User: The target is single-stranded DNA-binding protein from Bacillales, possibly just one domain.

Target sequence: MFNNVTLVGRFTRDPELTYTKDGTAVCNFTLAVQRSFRNMHGDIDADFIPVTVWRKQAENTSLYCHKGALVGVTGRINTRIYENKDQKRVQMVEVNADQVRFLKLNGSSETSRTPVNREEKPLTPVHPSESAAMTKTT

Starting binder: SLARYVPRDVRDRMREVQRRVRDEYLARGASRAEIRAALASHEDDAVEMFSGLGISADAIRAAWREVRDEVVGELDQ

Here is the predicted structure of the unmutated complex.
Amino acid sequence: MFNNVTLVGRFTRDPELTYTKDGTAVCNFTLAVQRSFRNMHGDIDADFIPVTVWRKQAENTSLYCHKGALVGVTGRINTRIYENKDQKRVQMVEVNADQVRFLKLNGSSETSRTPVNREEKPLTPVHPSESAAMTKTT
Amino acid sequence: SLARYVPRDVRDRMREVQRRVRDEYLARGASRAEIRAALASHEDDAVEMFSGLGISADAIRAAWREVRDEVVGELDQ
């Protein structure tokens, strides 16, 4: 059946490896994918696409990738239903990725200056969570 | 060698990855030989992950191996 998606985007946070109750490795992350057009204010908005990788690909994604890396992702669209904290059914659309590959490393050398306190300002993670079935959508 | 065709930032990333693998194996009590084998087993994954950067597979492998010798060599300190 035809269900193929290709994305180019940047990690919004460092991807974290988690495991299901059955011990299956999974990595849930969000890609910021720029739109191809400017909005009415002249800015380019991003779509924030939830992506899931499994098993070996999850291990490699968590190992190689970090916030700000530009990657190409190929996979398929999946839908999932789960209960939120209010016991309500929530349908989510996500990409189930087959491949993740660097297209550009993050801008670790964007500036020629190297200030003493220079740091890449990652989005502060709410907290690391070992929950393969639950990732916060943001 | 072909490793010279791999940009420094890519080699630095390889080193970061390999140190994380090494440190995870060290935490589990792995020997130097086990660590070297684990890093060798990642070579194909490195080719897949870095192939989108316009670097040949042979160059990626050469750089991966040079970095592996360096990272394993750090255990001798």
């Amino acid at each position: 059946m035809f269900n193929n998606v290709t994305l180019v985007g940047r990690f919004t946070r460092d991807p974290e490896l988690t495991y299901t109750k059955d011990g299956t490795a999974v990595c849930n992350f969000t890609l910021a994918v720029q739109r191809s057009f400017r909005n009415m204010h002249g800015d380019i908005d991003a779509d924030f696409i939830p992506v899931t990788v499994w098993r070996k690909q999850a291990e490699n994604t968590s190992l190689y990738c970090h916030k700000g890396a530009l990657v190409g992702v190929t996979g398929r669209i999946n839908t999932r239903i789960y209960e939120n904290k209010d016991q309500k059914r929530v349908q989510m659309v996500e990409v189930n990725a087959d491949q993740v590959r660097f297209l550009k490393l993050n801008g670790s050398s964007e500036t020629s200056r190297t200030p003493v306190n220079r740091e890449e300002k990652p989005l502060t993670p709410v907290h690391p969570s070992e929950s393969a079935a639950m990732t916060k959508t943001t | 060698s072909l490793a010279r065709y791999v940009p420094r930032d890519v080699r630095d990333r390889m080193r970061e990855v390999q140190r994380r693998v090494r440190d995870e194996y060290l935490a589990r009590g792995a020997s130097r030989a086990e660590i070297r084998a684990a890093l060798a087993s990642h070579e194909d994954d490195a080719v897949e992950m870095f192939s989108g950067l316009g670097i040949s597979a042979d160059a990626i492998r050469a750089a991966w191996r040079e970095v592996r010798d360096e990272v394993v060599g750090e255990l001798d300190q």

Reply: Every structure and effect here is computed, with outcomes resting on a model's score for the predicted interface rather than on measurement.

User: The first mutant has histidine in place of Asp45 and tyrosine in place of Leu53. The binder's Asp45, in helix 2, salt-bridges target Lys56 and hydrogen-bonds to Asn60, while its loop residue Leu53 rests on target Phe102, Leu103 and Lys104. What happens?

Reply: It ranks far worse than the start, with no reliable binding pose. Losing the negative charge beside Lys56 may matter, but the two changes cannot be separated.

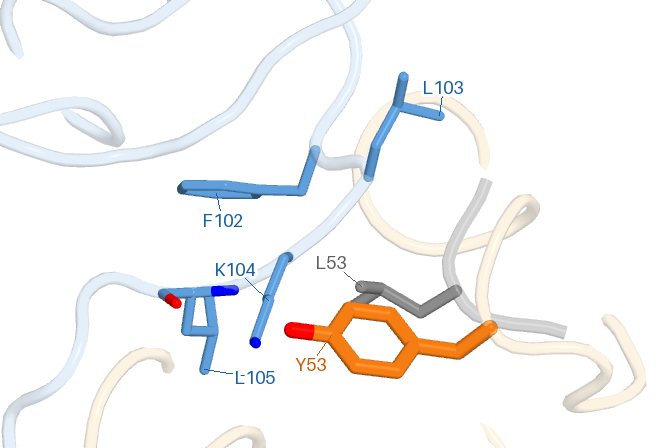
Tyrosine in place of Leu53 near target residues Phe102 to Leu105, with the old side chain gray, the new one orange and the target blue. Here and below, any dashes link polar atoms that lie close in one sampled model; the text goes by what most predictions agree on, which may be fewer bonds.

User: What about glutamine in place of Arg20 and tryptophan in place of Leu53? Arg20, in helix 1, lies against target Leu63 and hydrogen-bonds to its backbone.

Reply: The pair is predicted to destabilize the complex severely, and placement is again uncertain. Glutamine may fall short of that backbone, or tryptophan may fit poorly.

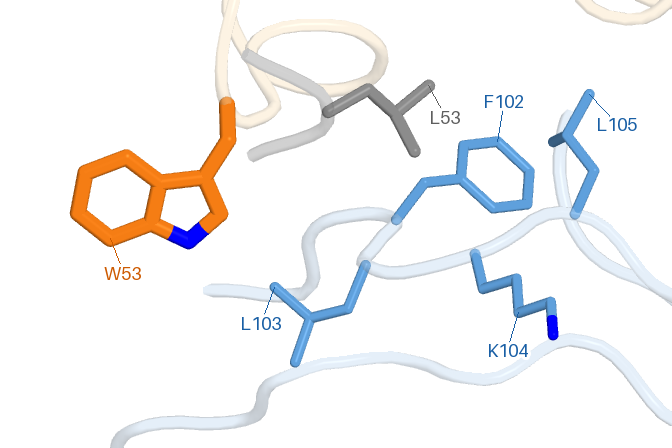
Tryptophan in place of Leu53, with target residues Phe102 to Leu105.

User: And phenylalanine in place of His42, a helix 2 residue that only grazes target Asn60, Leu63 and Tyr64?

Reply: This is far inferior by the score and yields no dependable pose. Histidine's light contacts do not explain so large a loss, though the spot may suit polar side chains.

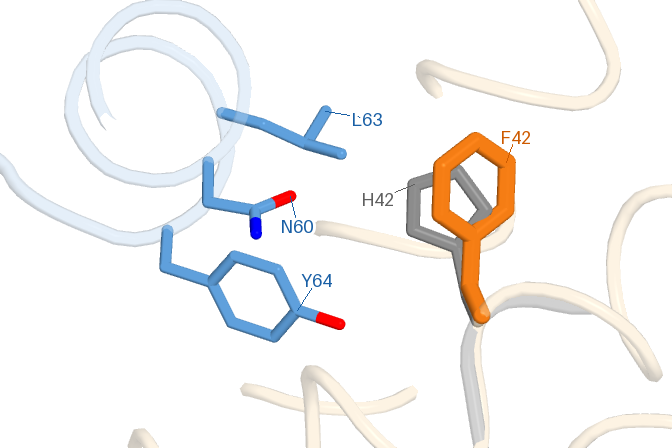
Phenylalanine in place of His42, with target Asn60, Leu63 and Tyr64.

User: Take alanine in place of Asp9 and glutamate in place of Asp23. In helix 1, Asp9 leans on target Leu105, and Asp23 has no consistent contact.

Reply: The mutant ranks better and becomes the incumbent. The pose shifts, with Ala9 brushing target Leu105 and Asn106 and Glu23 still making no steady contact. Removing a charge beside a leucine could help, but neither change is tested alone.

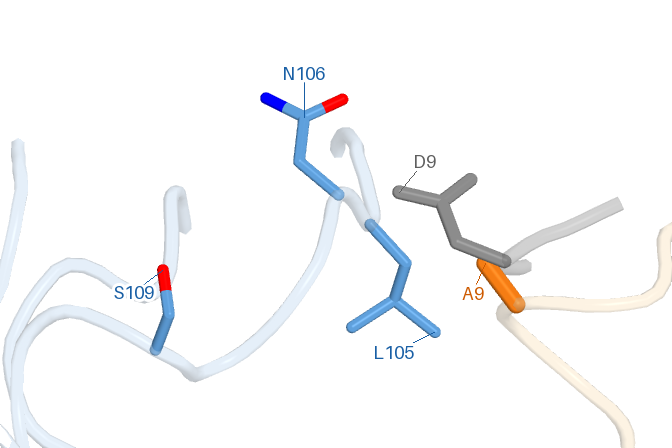
Alanine in place of Asp9, with target Leu105, Asn106 and Ser109.

User: How about tyrosine in place of Val21, which touches target Leu63 from helix 1?

Reply: That is expected to reduce affinity sharply. Tyrosine still meets Leu63, but the binder moves. Its Arg20 loses a hydrogen bond to the target's Ser62 backbone, and its Phe50 and Trp64 leave target Leu105 and Tyr64, respectively. The ring is probably too bulky here.

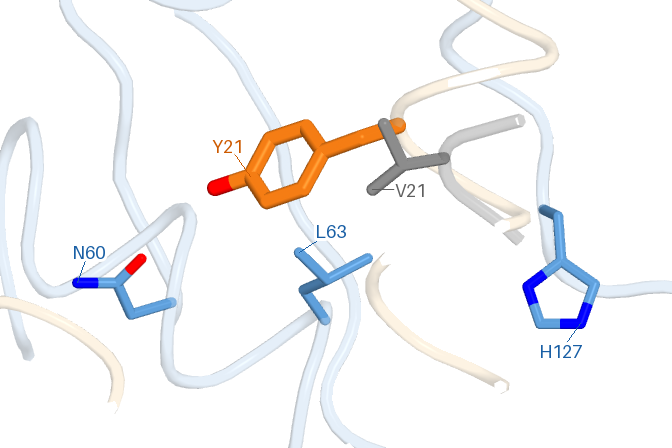
Tyrosine in place of Val21, with target Asn60, Leu63 and His127.

User: Consider glutamate in place of Asp45 and tyrosine in place of Phe50. Asp45 pairs with target Lys56, and Phe50, also in helix 2, nestles against target Tyr64, Phe102 and Leu105.

Reply: The result ranks far below the incumbent, without a trustworthy pose. A longer acid may misalign the salt bridge, or a hydroxyl may be costly in that hydrophobic patch.

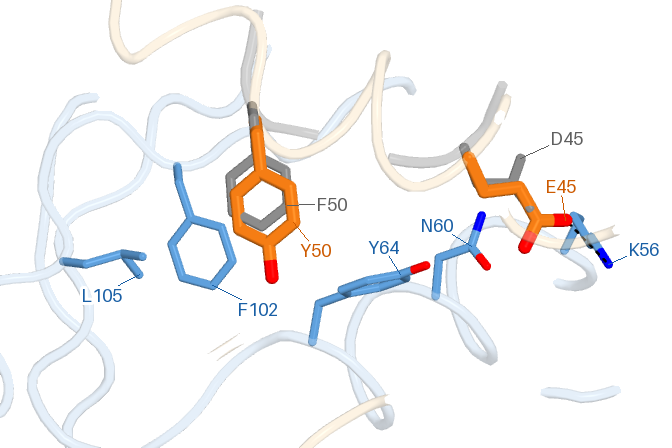
Glutamate in place of Asp45 and tyrosine in place of Phe50, with target Lys56, Asn60, Tyr64, Phe102 and Leu105.

User: What of glycine in place of Ala30 and arginine in place of His42? Ala30 sits in a loop without steady target contact, and His42 skims target Asn60, Leu63 and Tyr64.

Reply: This mutant is superior by the score, so both changes carry forward. The pose shifts, yet Arg42 skims the same residues and Gly30 gains no lasting contact. The contacts leave the improvement unexplained.

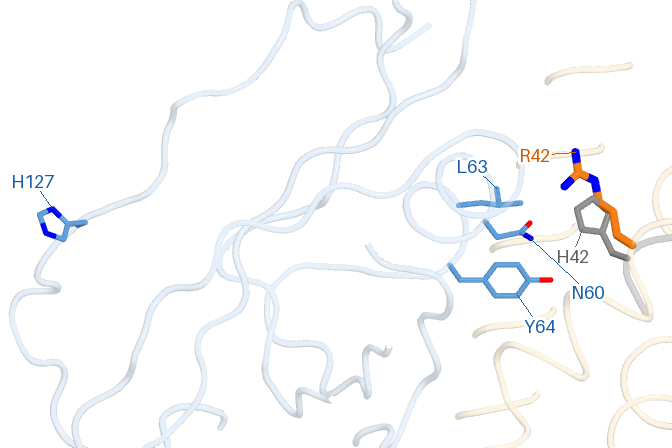
Arginine in place of His42, with target Asn60, Leu63, Tyr64 and His127.

User: Suppose we have asparagine in place of Arg13. This helix 1 arginine hydrogen-bonds to target His66 and lies against it, Phe102 and Leu105.

Reply: The change is predicted to stabilize the complex and joins the incumbent. Asn13 gives up His66, keeps Phe102 and Leu105, and hydrogen-bonds to the target's Tyr64 backbone. A short, neutral amide seems to fit this spot better than a long, charged chain.

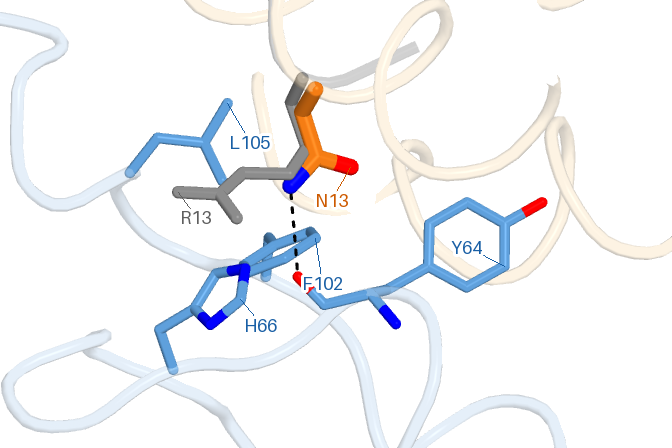
Asparagine in place of Arg13, with target Tyr64, His66, Phe102 and Leu105.

User: And tryptophan in place of Glu16 with glutamate in place of Asp45? Glu16, in helix 1, hydrogen-bonds to target His66, while Asp45 holds target Lys56 and touches Asn60.

Reply: Together they rank worse. In a shifted pose, Trp16 rests on target Tyr64, and Glu45 hydrogen-bonds to that tyrosine while still touching Asn60. These contacts apparently fail to repay the lost links to His66 and Lys56.

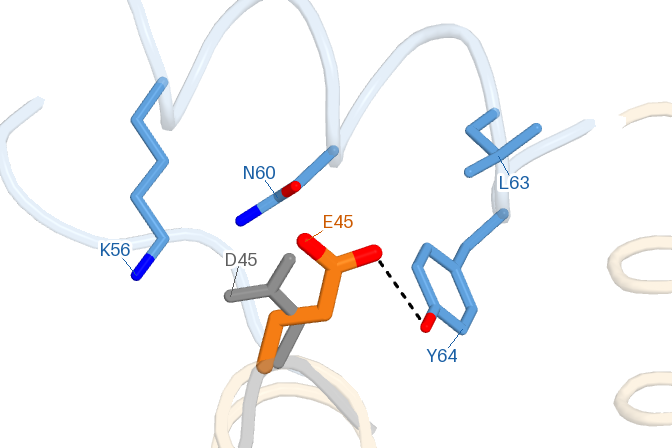
Glutamate in place of Asp45, with target Lys56, Asn60, Leu63 and Tyr64.

User: What does leucine in place of Glu48 do? This helix 2 residue now only brushes target Gln57, Gln99 and Arg101.

Reply: It is expected to reduce affinity. Leucine just reaches Arg101, and the binder's Glu16 loses its hydrogen bond to target His66. An acid near Arg101 may offer attraction even without close contact.

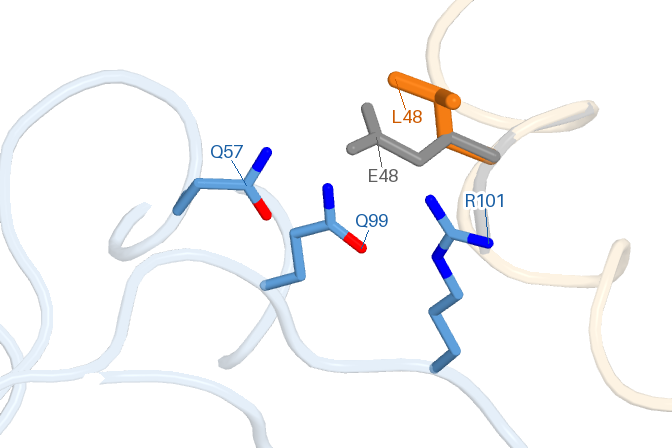
Leucine in place of Glu48, with target Gln57, Gln99 and Arg101.

User: How does lysine in place of Leu53 fare, given that the leucine covers target Phe102, Leu103 and Lys104?

Reply: It is far inferior by the score, and the model finds no convincing pose. Lysine probably sacrifices hydrophobic packing while bringing a like charge toward Lys104.

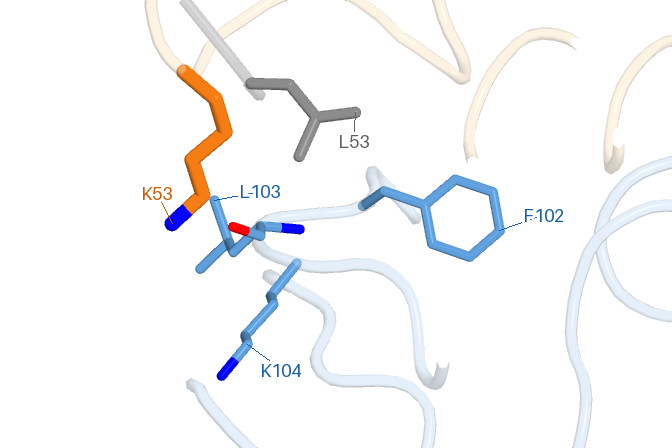
Lysine in place of Leu53, with target Phe102, Leu103 and Lys104.

User: Take isoleucine in place of Val17 and tyrosine in place of Asp45. Val17 sits against target Leu63 and Tyr64 from helix 1, and Asp45 pairs with target Lys56.

Reply: A large destabilization is predicted, with no reliable placement. Tyrosine cannot form the salt bridge, and isoleucine might crowd its site, so either could be responsible.

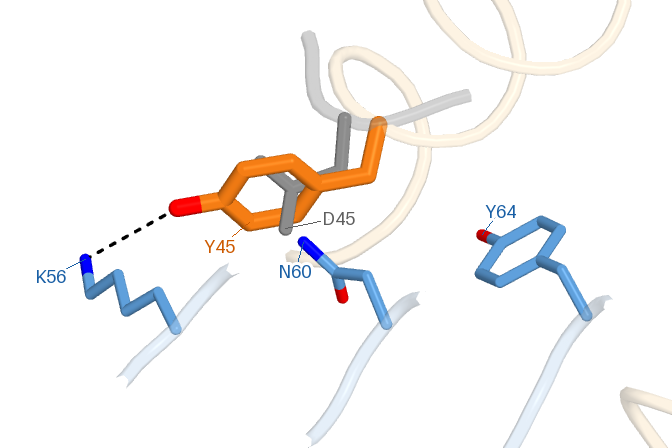
Tyrosine in place of Asp45, with target Lys56, Asn60 and Tyr64.

User: What about lysine in place of Arg42 and glutamate in place of Asp45? Arg42 lightly touches target Glu59, Asn60, Leu63 and Tyr64, close to Asp45's bridge with target Lys56.

Reply: The mutant ranks worse. Glu45 touches Asn60 but loses the bridge, Lys42 comes near the like-charged Lys56, and the binder's Asn13 slips off target Leu105. Repulsion has plausibly replaced attraction at Lys56.

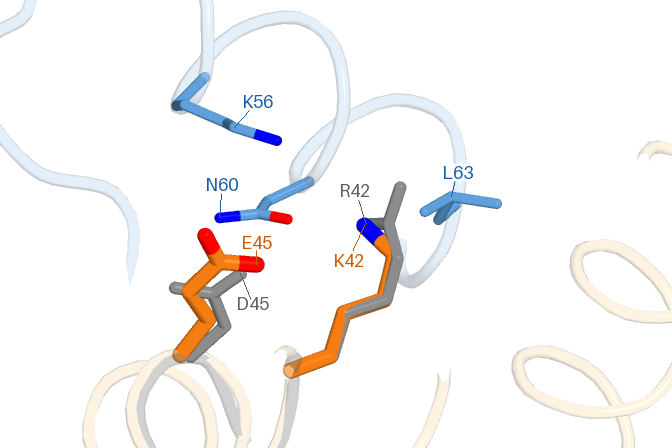
Glutamate in place of Asp45 and lysine in place of Arg42, with target Lys56, Asn60 and Leu63.

User: Consider arginine in place of Glu16 and tyrosine in place of Leu53, whose current partners are target His66 and the Phe102 to Lys104 strand, respectively.

Reply: This is inferior by the score. Arg16 trades His66 for a hydrogen bond to the target's Tyr64 backbone. Tyr53 keeps the strand contacts and adds target Leu105, including a backbone hydrogen bond, while the binder's Met49 leaves target Asn60. Tyrosine can evidently be accommodated, so losing His66 may be the cost, though neither change is isolated.

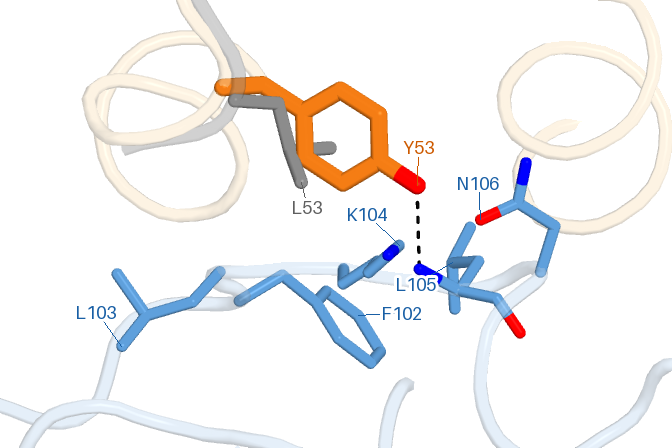
Tyrosine in place of Leu53, with target residues Phe102 to Asn106.

User: And threonine in place of Val17, against target Leu63 and Tyr64?

Reply: Affinity is expected to fall. Threonine keeps both contacts and adds a hydrogen bond to the Leu63 backbone. Since the two side chains are similar in shape, the site likely prefers a nonpolar one.

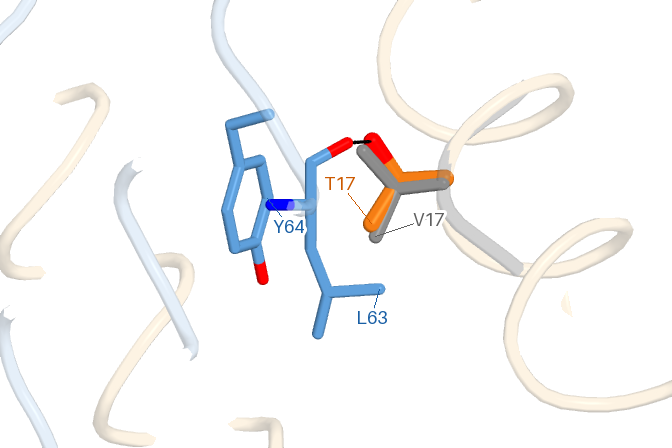
Threonine in place of Val17, with target Leu63 and Tyr64.

User: What happens with tyrosine in place of Asp45 and methionine in place of Ala46? Asp45 contacts target Lys56 and Asn60, and its neighbor Ala46 just grazes target Tyr64.

Reply: The pair ranks far worse and has no credible pose. The salt bridge is forfeited, and two larger side chains may crowd the target's helix.

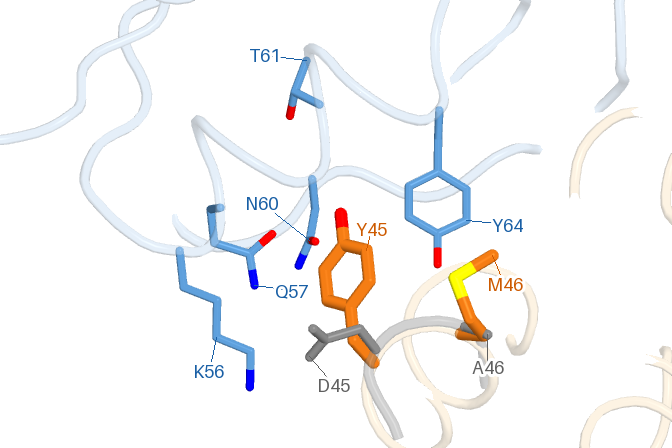
Tyrosine in place of Asp45 and methionine in place of Ala46, with target Lys56, Asn60 and Tyr64.

User: Which design is best overall?

Reply: The incumbent, which ranks far better than the start and has a confidently predicted interface. It carries Ala9, Asn13, Glu23, Gly30 and Arg42.

Its sequence: SLARYVPRAVRDNMREVQRRVREEYLARGGSRAEIRAALASREDDAVEMFSGLGISADAIRAAWREVRDEVVGELDQ

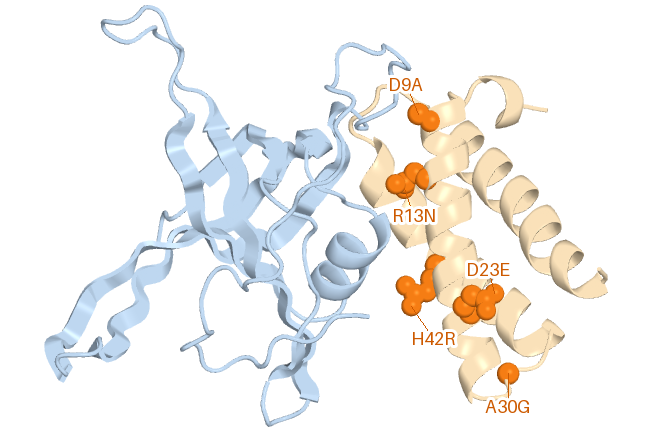
The whole final complex, with the target pale blue, the binder pale orange and side chains that differ from the start as orange spheres.

User: What does this target want from a binder?

Reply: The predictions favor nonpolar cover for its Leu63, Tyr64, Phe102 and Leu105, supplied by the binder's Ala9, Val10, Val17, Met49, Phe50 and Leu53. Met49 also forms a backbone-to-backbone hydrogen bond with target Phe102.

Around that core, they favor well-placed polar groups: binder Asn13 at the target's Tyr64 backbone, Glu16 at His66, Arg20 at the Ser62 and Leu63 backbone, and Asp45 at Lys56. Every mutant replacing Asp45 ranks worse, even with glutamate, although each carries a second change.

Single changes argue against tyrosine at binder position 21, phenylalanine at 42, lysine at 53, threonine at 17 and leucine at 48. An extra hydrogen bond or a larger side chain does not by itself improve the predicted complex.